# Side-chain mutations in a nanobody modelled against an acyl carrier protein

The target was an acyl carrier protein from unclassified Roseateles, possibly a single domain of it: MSTTTTEISQTLKTCLSGLAQGGAEVDLVNEDTNLFDVGIDSMNMTELVLRIEERFGLMLMPEELSADLFTRYGRLVDFVQRKLTHE

The starting nanobody had this sequence: QVQLQESGGGLVQAGGSLRLSCAASGTSIRLGFLGWYRQAPGKEREFVATINPRGRTKYADSVKGRFTISRDNAKNTVYLQMNSLKPEDTAVYYCAVVLAQSGPNPGLYDYWGQGTQVTVSS

Co-folded model of the target and the binder:
Amino acid sequence: MSTTTTEISQTLKTCLSGLAQGGAEVDLVNEDTNLFDVGIDSMNMTELVLRIEERFGLMLMPEELSADLFTRYGRLVDFVQRKLTHE
Amino acid sequence: QVQLQESGGGLVQAGGSLRLSCAASGTSIRLGFLGWYRQAPGKEREFVATINPRGRTKYADSVKGRFTISRDNAKNTVYLQMNSLKPEDTAVYYCAVVLAQSGPNPGLYDYWGQGTQVTVSS
Repeated sequence: MSTTTTEISQTLKTCLSGLAQGGAEVDLVNEDTNLFDVGIDSMNMTELVLRIEERFGLMLMPEELSADLFTRYGRLVDFVQRKLTHE
Repeated sequence: QVQLQESGGGLVQAGGSLRLSCAASGTSIRLGFLGWYRQAPGKEREFVATINPRGRTKYADSVKGRFTISRDNAKNTVYLQMNSLKPEDTAVYYCAVVLAQSGPNPGLYDYWGQGTQVTVSS
């Protein structure tokens, strides 16, 4: 059994909560959202990755972390789904 | 300019130990996702160990129980303690750091050292 993209997205939105600055609500994040446009920066991007590791029980290898994971929210969801399927 | 310099490699007999160091300059590793990789002749580079900014670690199955990654943020250095060395551990060992960057091209960027040779004789 695999975790659904809906469940993954809901958990990712929990990870984003309190990090996005500038008042963008997590509810407005959709699969086309560029997370850098909703207040993700270098400091909170590190915290986001750490929250993802904790909430999904993952340990991301350095070569798996790339800038394009955060330029489209749907890509981040797909990445996490792929990791959970292969973990 | 971010630079990583590995040291501590050398020749050691099987069953022996070595401690590798990787000193970073030009940036702080405090928020870095740090790793050690190795490449034996004729083989692809392989993952050895990683430690995240909160100190969680992961190891390749081939080194679990024998190798320990650690970080000393005050010295801006990451370590790999290698115990119970085997001839198959012979390789060039590379450290890597992934850091978040802000600015016009925000994202996660990786930096690599030049490598240090570890040779384990039987």

The site was mostly helical, with the target's Met45, Val49, Leu50, Met59, Pro62 and Leu65 forming a nonpolar surface bordered by Ser42, Glu53, Glu54 and Glu63. The nanobody met it with all three CDR loops and two framework residues. Numbering runs sequentially along each chain and follows no antibody scheme.

All structures and outcomes were computed by a model, without experimental testing. Each step mutated the template, meaning the best design up to that point.

## Leucine 31 to serine

Mutating leucine 31 to serine in CDR1 left predicted binding unchanged. Leucine had packed against the target's Met43 and Thr46, whereas serine only grazed Thr46, suggesting that this packing contributed little. The starting design remained the template.

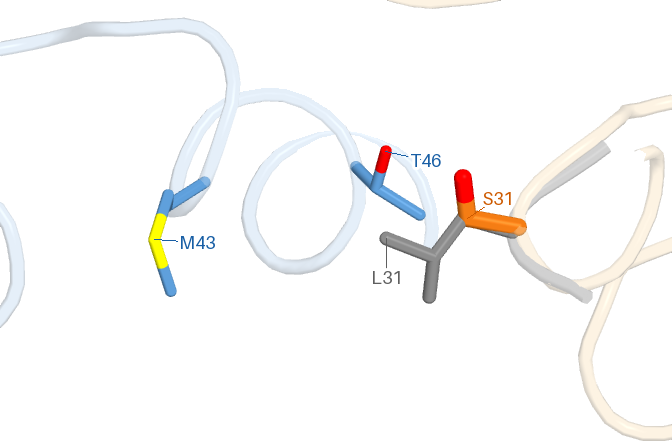
Leucine 31 to serine near Met43 and Thr46, with the old side chain gray, the new one orange and target residues blue. In every panel, a dashed line is a polar contact in that particular model; the discussion ignores those that don't recur across predictions.

## Glycine 35 to arginine, threonine 50 to isoleucine and glycine 107 to proline

These three mutations, one in each CDR, together ranked worse and were dropped. Arg35 pressed on the target's Pro62, Ile50 kept threonine's contacts with Met59 and Pro62, and Pro107 lost glycine's light touch on Phe36 and Met45. The binder's Phe33 and Val98 both lost the target's Leu65, so added bulk may have disturbed the fit, though no single mutation could be blamed.

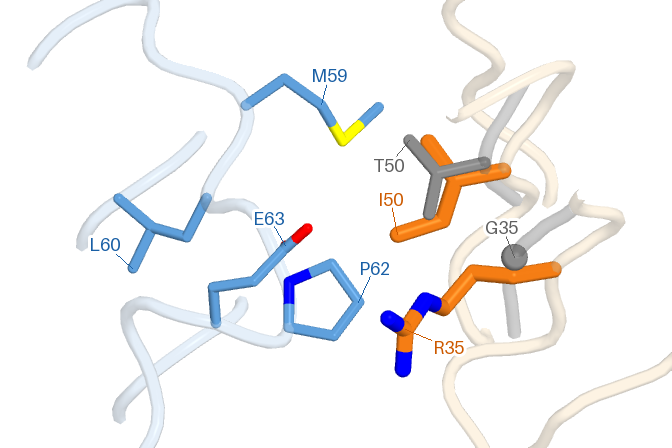
Threonine 50 to isoleucine and glycine 35 to arginine, with the target's Met59, Pro62 and Glu63.

## Arginine 30 to tyrosine

Arginine 30 to tyrosine, in CDR1, was predicted to be harmless but was not adopted. Neither side chain made steady contact with the target, which probably explained the indifference.

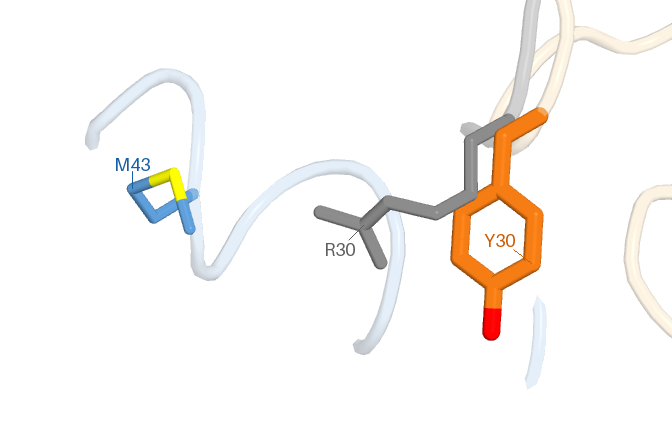
Arginine 30 to tyrosine, with the target's Met43.

## Proline 106 to phenylalanine

With proline 106 mutated to phenylalanine in CDR3, the design ranked level with the template, which stayed. The ring kept proline's contact with the target's Phe36 and added Asp41, Ser42 and Met45. However, the binder's Ser102 lost its hydrogen bond to the Ser42 backbone, so gains and losses may have cancelled.

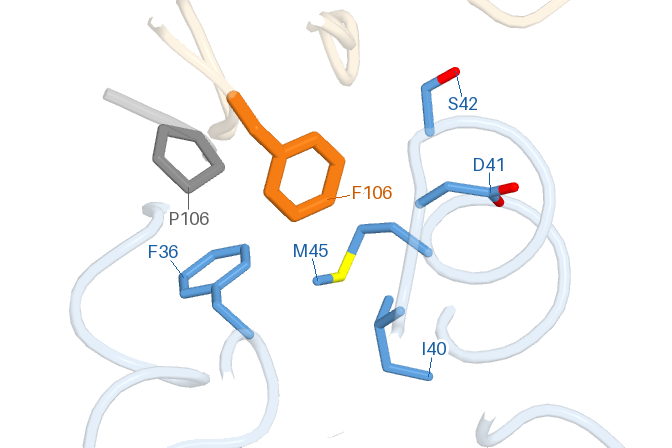
Proline 106 to phenylalanine beside the target's Phe36, Asp41, Ser42 and Met45.

## Serine 102 to proline and leucine 108 to isoleucine

This CDR3 pair made no difference to predicted binding and was set aside. Pro102 replaced serine's hydrogen bonds to the target's Ser42 with simple packing. Ile108 preserved leucine's contacts with Met45, Leu65, Ser66 and Phe70 and added Ala67, as suited a similarly nonpolar side chain.

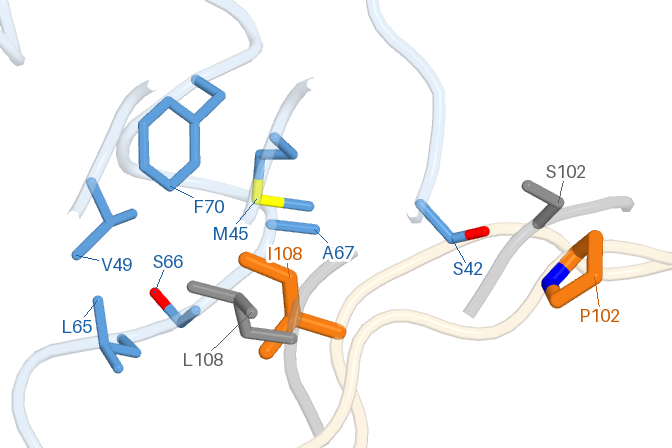
Serine 102 to proline and leucine 108 to isoleucine, with the target's Ser42, Met45, Leu65 and Phe70.

## Serine 102 to leucine

Serine 102 to leucine was computed to be neutral, and the template stood. Leucine rested against the target's Asp41 and Ser42 without serine's hydrogen bonds, implying that those bonds were replaceable.

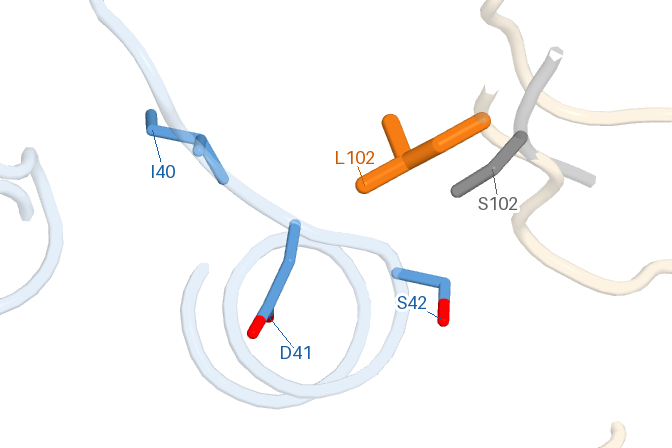
Serine 102 to leucine next to the target's Asp41 and Ser42.

## Aspartate 110 to leucine

Predicted binding was improved by aspartate 110 to leucine in CDR3, and this design became the template. Aspartate had no steady partner, while leucine packed against the target's Ser66. The binder's Tyr37 also gained contact with Pro62, and its Lys58 a salt bridge to Glu87. Both the new packing and the removal of a negative charge near the target's Glu63 may have helped.

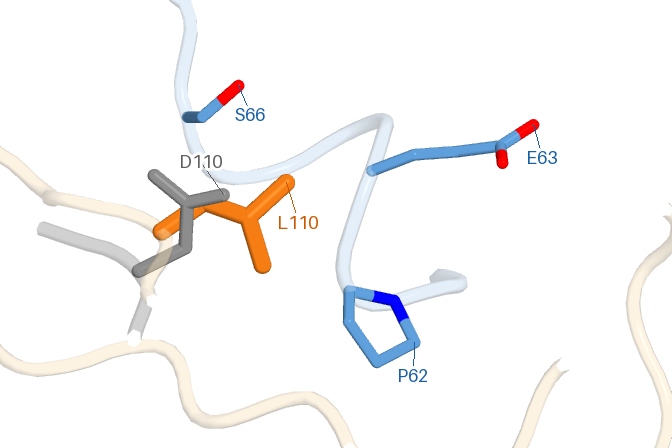
Aspartate 110 to leucine, with the target's Pro62, Glu63 and Ser66.

## Leucine 34 to tyrosine

Leucine 34 to tyrosine in CDR1 ranked worse and was discarded. Both residues only brushed the target's Pro62, but the binder's Tyr37 lost its packing there. This side chain usually points into a nanobody's core, so the effect was probably indirect.

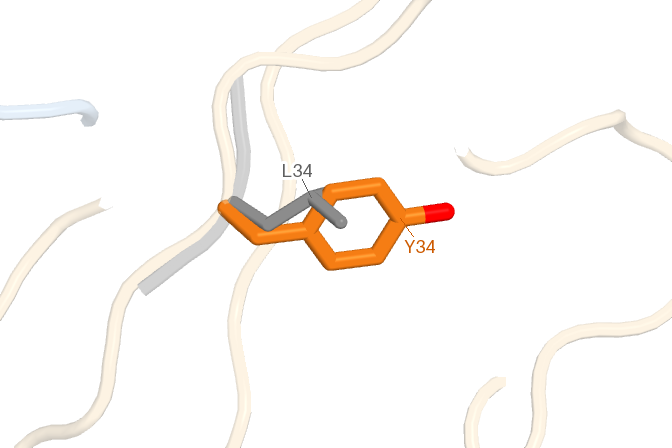
Leucine 34 to tyrosine, with no target residue near enough to be drawn.

## Phenylalanine 33 to methionine

Mutating phenylalanine 33 to methionine in CDR1 reduced predicted binding, so phenylalanine stayed. Its ring had spanned the target's Thr46, Val49, Leu50 and Leu65, while methionine reached only Val49 and Leu65. A narrow, flexible chain apparently covered this broad nonpolar patch less well.

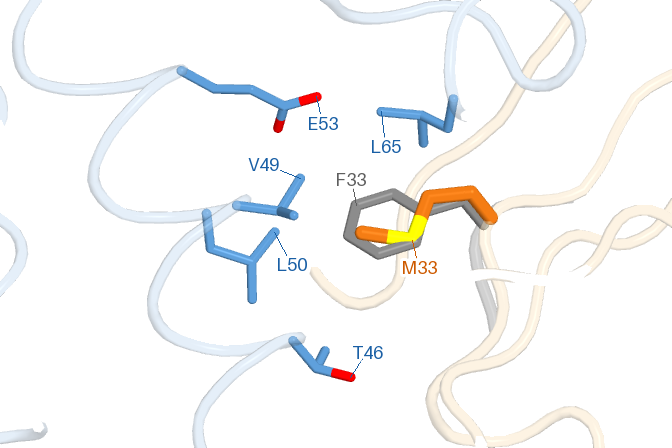
Phenylalanine 33 to methionine against the target's Thr46, Val49, Leu50 and Leu65.

## Glycine 107 to isoleucine

Glycine 107 to isoleucine in CDR3 was predicted to be harmful and was rejected. Glycine had lain lightly against the target's Phe36 and Met45, but isoleucine only skimmed Ala67. Although its neighbours gained contacts, the loop may have needed glycine's small size or backbone freedom, consistent with the earlier design containing proline here.

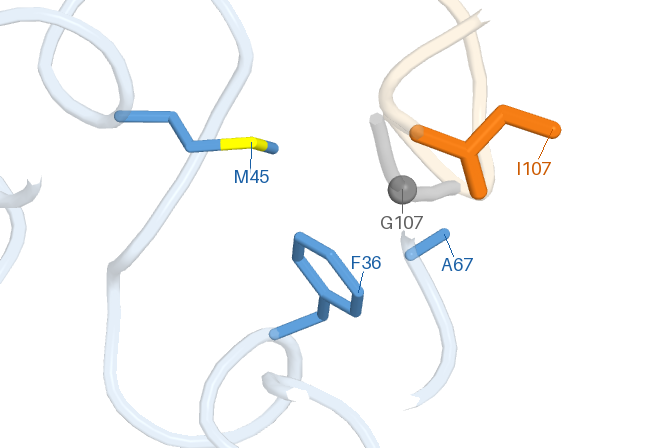
Glycine 107 to isoleucine near the target's Phe36, Met45 and Ala67.

## Glycine 55 to arginine and leucine 108 to phenylalanine

These mutations, in CDR2 and CDR3 respectively, together ranked better, and both entered the template. Position 55 had no steady target contact before or after. Phe108 retained leucine's contacts with the target's Met45, Leu65 and Phe70 and also reached Val49. Fuller coverage of that hydrophobic surface was a plausible cause, but a contribution from arginine could not be excluded.

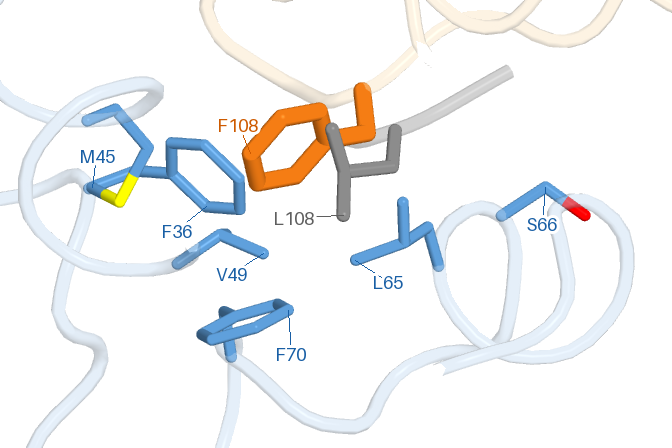
Leucine 108 to phenylalanine among the target's Met45, Val49, Leu65 and Phe70.

## Phenylalanine 33 to methionine, arginine 54 to lysine and phenylalanine 108 to isoleucine

This combination ranked far worse and was abandoned. Met33 lost the target's Thr46, and Ile108 lost Val49 despite gaining a backbone hydrogen bond with Ala67. In CDR2, Lys54 still packed on Leu50 but lacked the salt bridge that arginine was by then making with Glu47. Methionine had already been unfavorable alone, and the other losses may have compounded it.

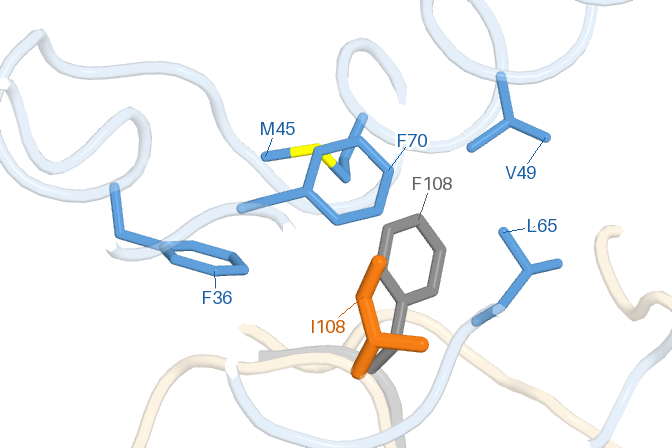
Phenylalanine 108 to isoleucine, with the target's Met45, Val49, Leu65 and Phe70.

## Leucine 31 to phenylalanine, leucine 34 to phenylalanine and glycine 35 to aspartate

Predicted binding was greatly reduced by these CDR1 mutations, and none was kept. Phe31 packed more firmly on the target's Thr46, while Phe34, like leucine, scarcely met Pro62. Asp35 lay against Pro62 with its negative charge close to Glu63, and the binder's Tyr37 lost its hydrogen bond to the Glu63 backbone. Crowding and repulsion at position 35 were likely contributors, though not isolated.

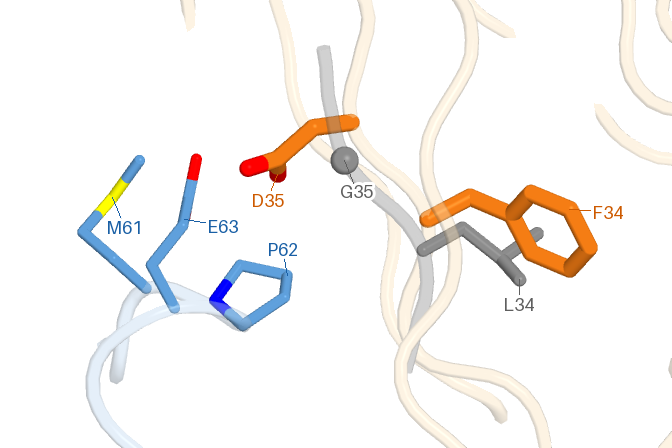
Glycine 35 to aspartate and leucine 34 to phenylalanine, with the target's Met61, Pro62 and Glu63.

## Valine 98 to alanine, serine 102 to proline and asparagine 105 to arginine

Together these CDR3 mutations were computed to be favorable, and all were carried forward. Ala98 kept valine's contacts with the target's Pro62 and Leu65, Pro102 traded hydrogen bonds for packing on Ser42, and position 105 still had no steady partner. The binder's Ala100 regained Met45, and its Leu110 shifted from Ser66 to Pro62 and Glu63. The loop may have settled more snugly, but the credit could not be divided.

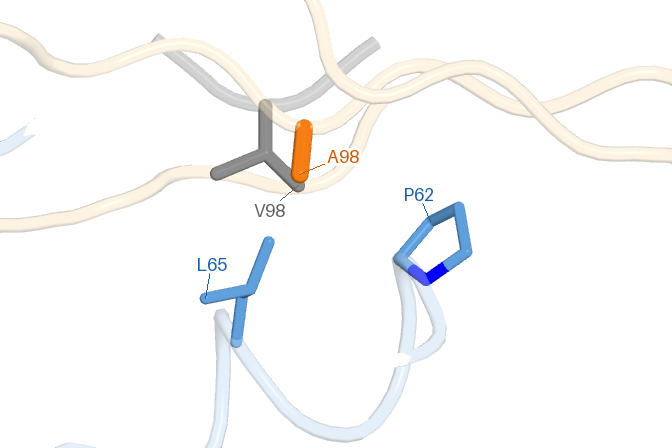
Valine 98 to alanine facing the target's Pro62 and Leu65.

## Glycine 35 to serine and proline 102 to threonine

This pair was predicted to be very harmful, leaving the template as it was. Thr102 packed on the target's Ser42 much as proline had. Ser35 pressed on Pro62, which glycine had only grazed, and the binder's Tyr37 again lost its bond to the Glu63 backbone. Even a small side chain may have crowded position 35, although losing proline's rigidity could also have mattered.

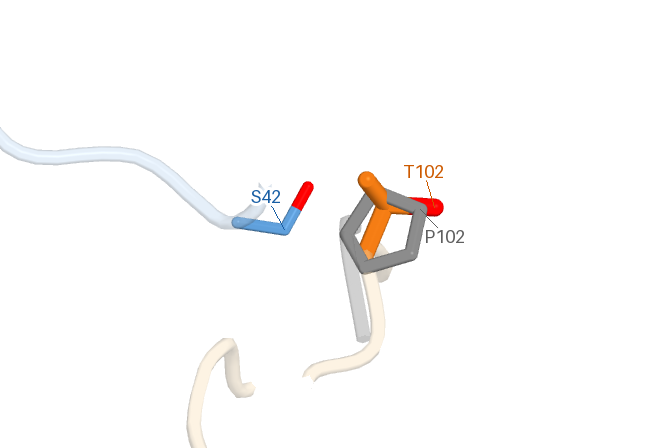
Proline 102 to threonine beside the target's Ser42.

## Glycine 35 to asparagine

On its own, glycine 35 to asparagine ranked worse, so glycine was retained. Asparagine packed against the target's Pro62, while the binder's Tyr37 lost its packing on Glu63 and moved its hydrogen bond from that residue's backbone to its side chain. As with arginine, aspartate and serine, the likeliest reading was that Pro62 needed the space glycine left.

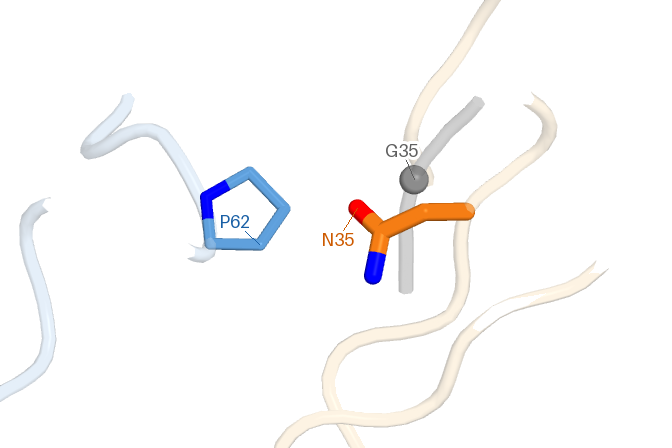
Glycine 35 to asparagine against the target's Pro62.

## Leucine 34 to phenylalanine and alanine 100 to proline

Predicted binding was unchanged by this pair, which was not adopted. Phe34 remained marginal to the target's Pro62, and Pro100 in CDR3 reproduced alanine's packing on Ser42 and Met45. Phenylalanine thus seemed tolerable at position 34 where tyrosine had not been, a difference the contacts did not clearly explain.

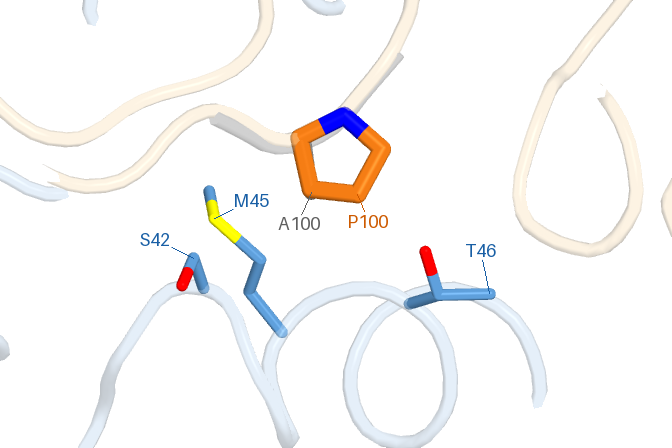
Alanine 100 to proline, with the target's Ser42, Met45 and Thr46.

## Glutamine 101 to alanine

Glutamine 101 to alanine in CDR3 ranked about the same, and the template was kept. Both residues made only glancing contact with the target's Ser42, so glutamine's polar group appeared to add little.

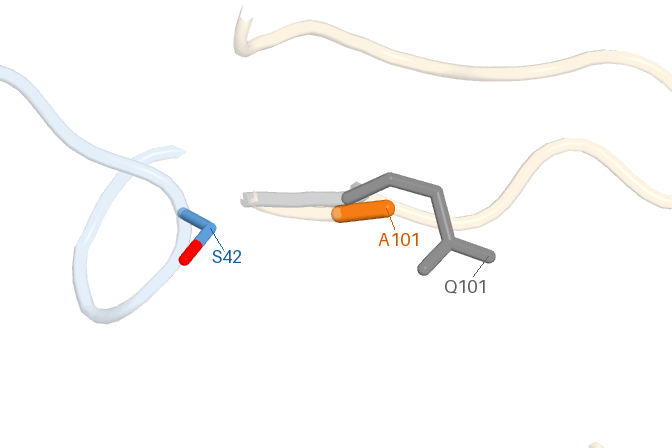
Glutamine 101 to alanine near the target's Ser42.

## The final design and the target's preferences

The best design carried Arg55, Ala98, Pro102, Arg105, Phe108 and Leu110. It ranked far better than the start, and its interface was predicted with confidence.

Its sequence was: QVQLQESGGGLVQAGGSLRLSCAASGTSIRLGFLGWYRQAPGKEREFVATINPRRRTKYADSVKGRFTISRDNAKNTVYLQMNSLKPEDTAVYYCAVALAQPGPRPGFYLYWGQGTQVTVSS

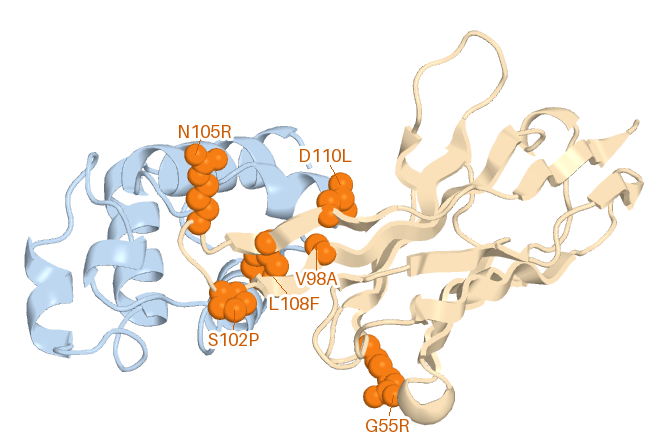
The final complex, with the target pale blue, the binder pale orange and side chains differing from the start as orange spheres.

The predictions favored aromatic coverage of the target's nonpolar surface, with the binder's Phe33 over Thr46, Val49, Leu50 and Leu65, and its Phe108 over Met45, Val49, Leu65 and Phe70. The evidence for Phe33 was firmer, because it was tested alone. Compact nonpolar residues suited binder positions 98 and 100, and leucine was preferred to aspartate at 110.

Polar contacts bordered this core, pairing the binder's Tyr37, Asn52, Arg54, Arg56 and Lys58 with the target's Glu63, Glu53, Glu47, Glu54 and Glu87 respectively, though none was tested in isolation. Binder positions 30, 31, 101 and 106 tolerated the mutations tried there.

The predictions argued against replacing the binder's Gly35 or Gly107, against methionine at 33 or tyrosine at 34, and against acidic side chains near the target's Glu63.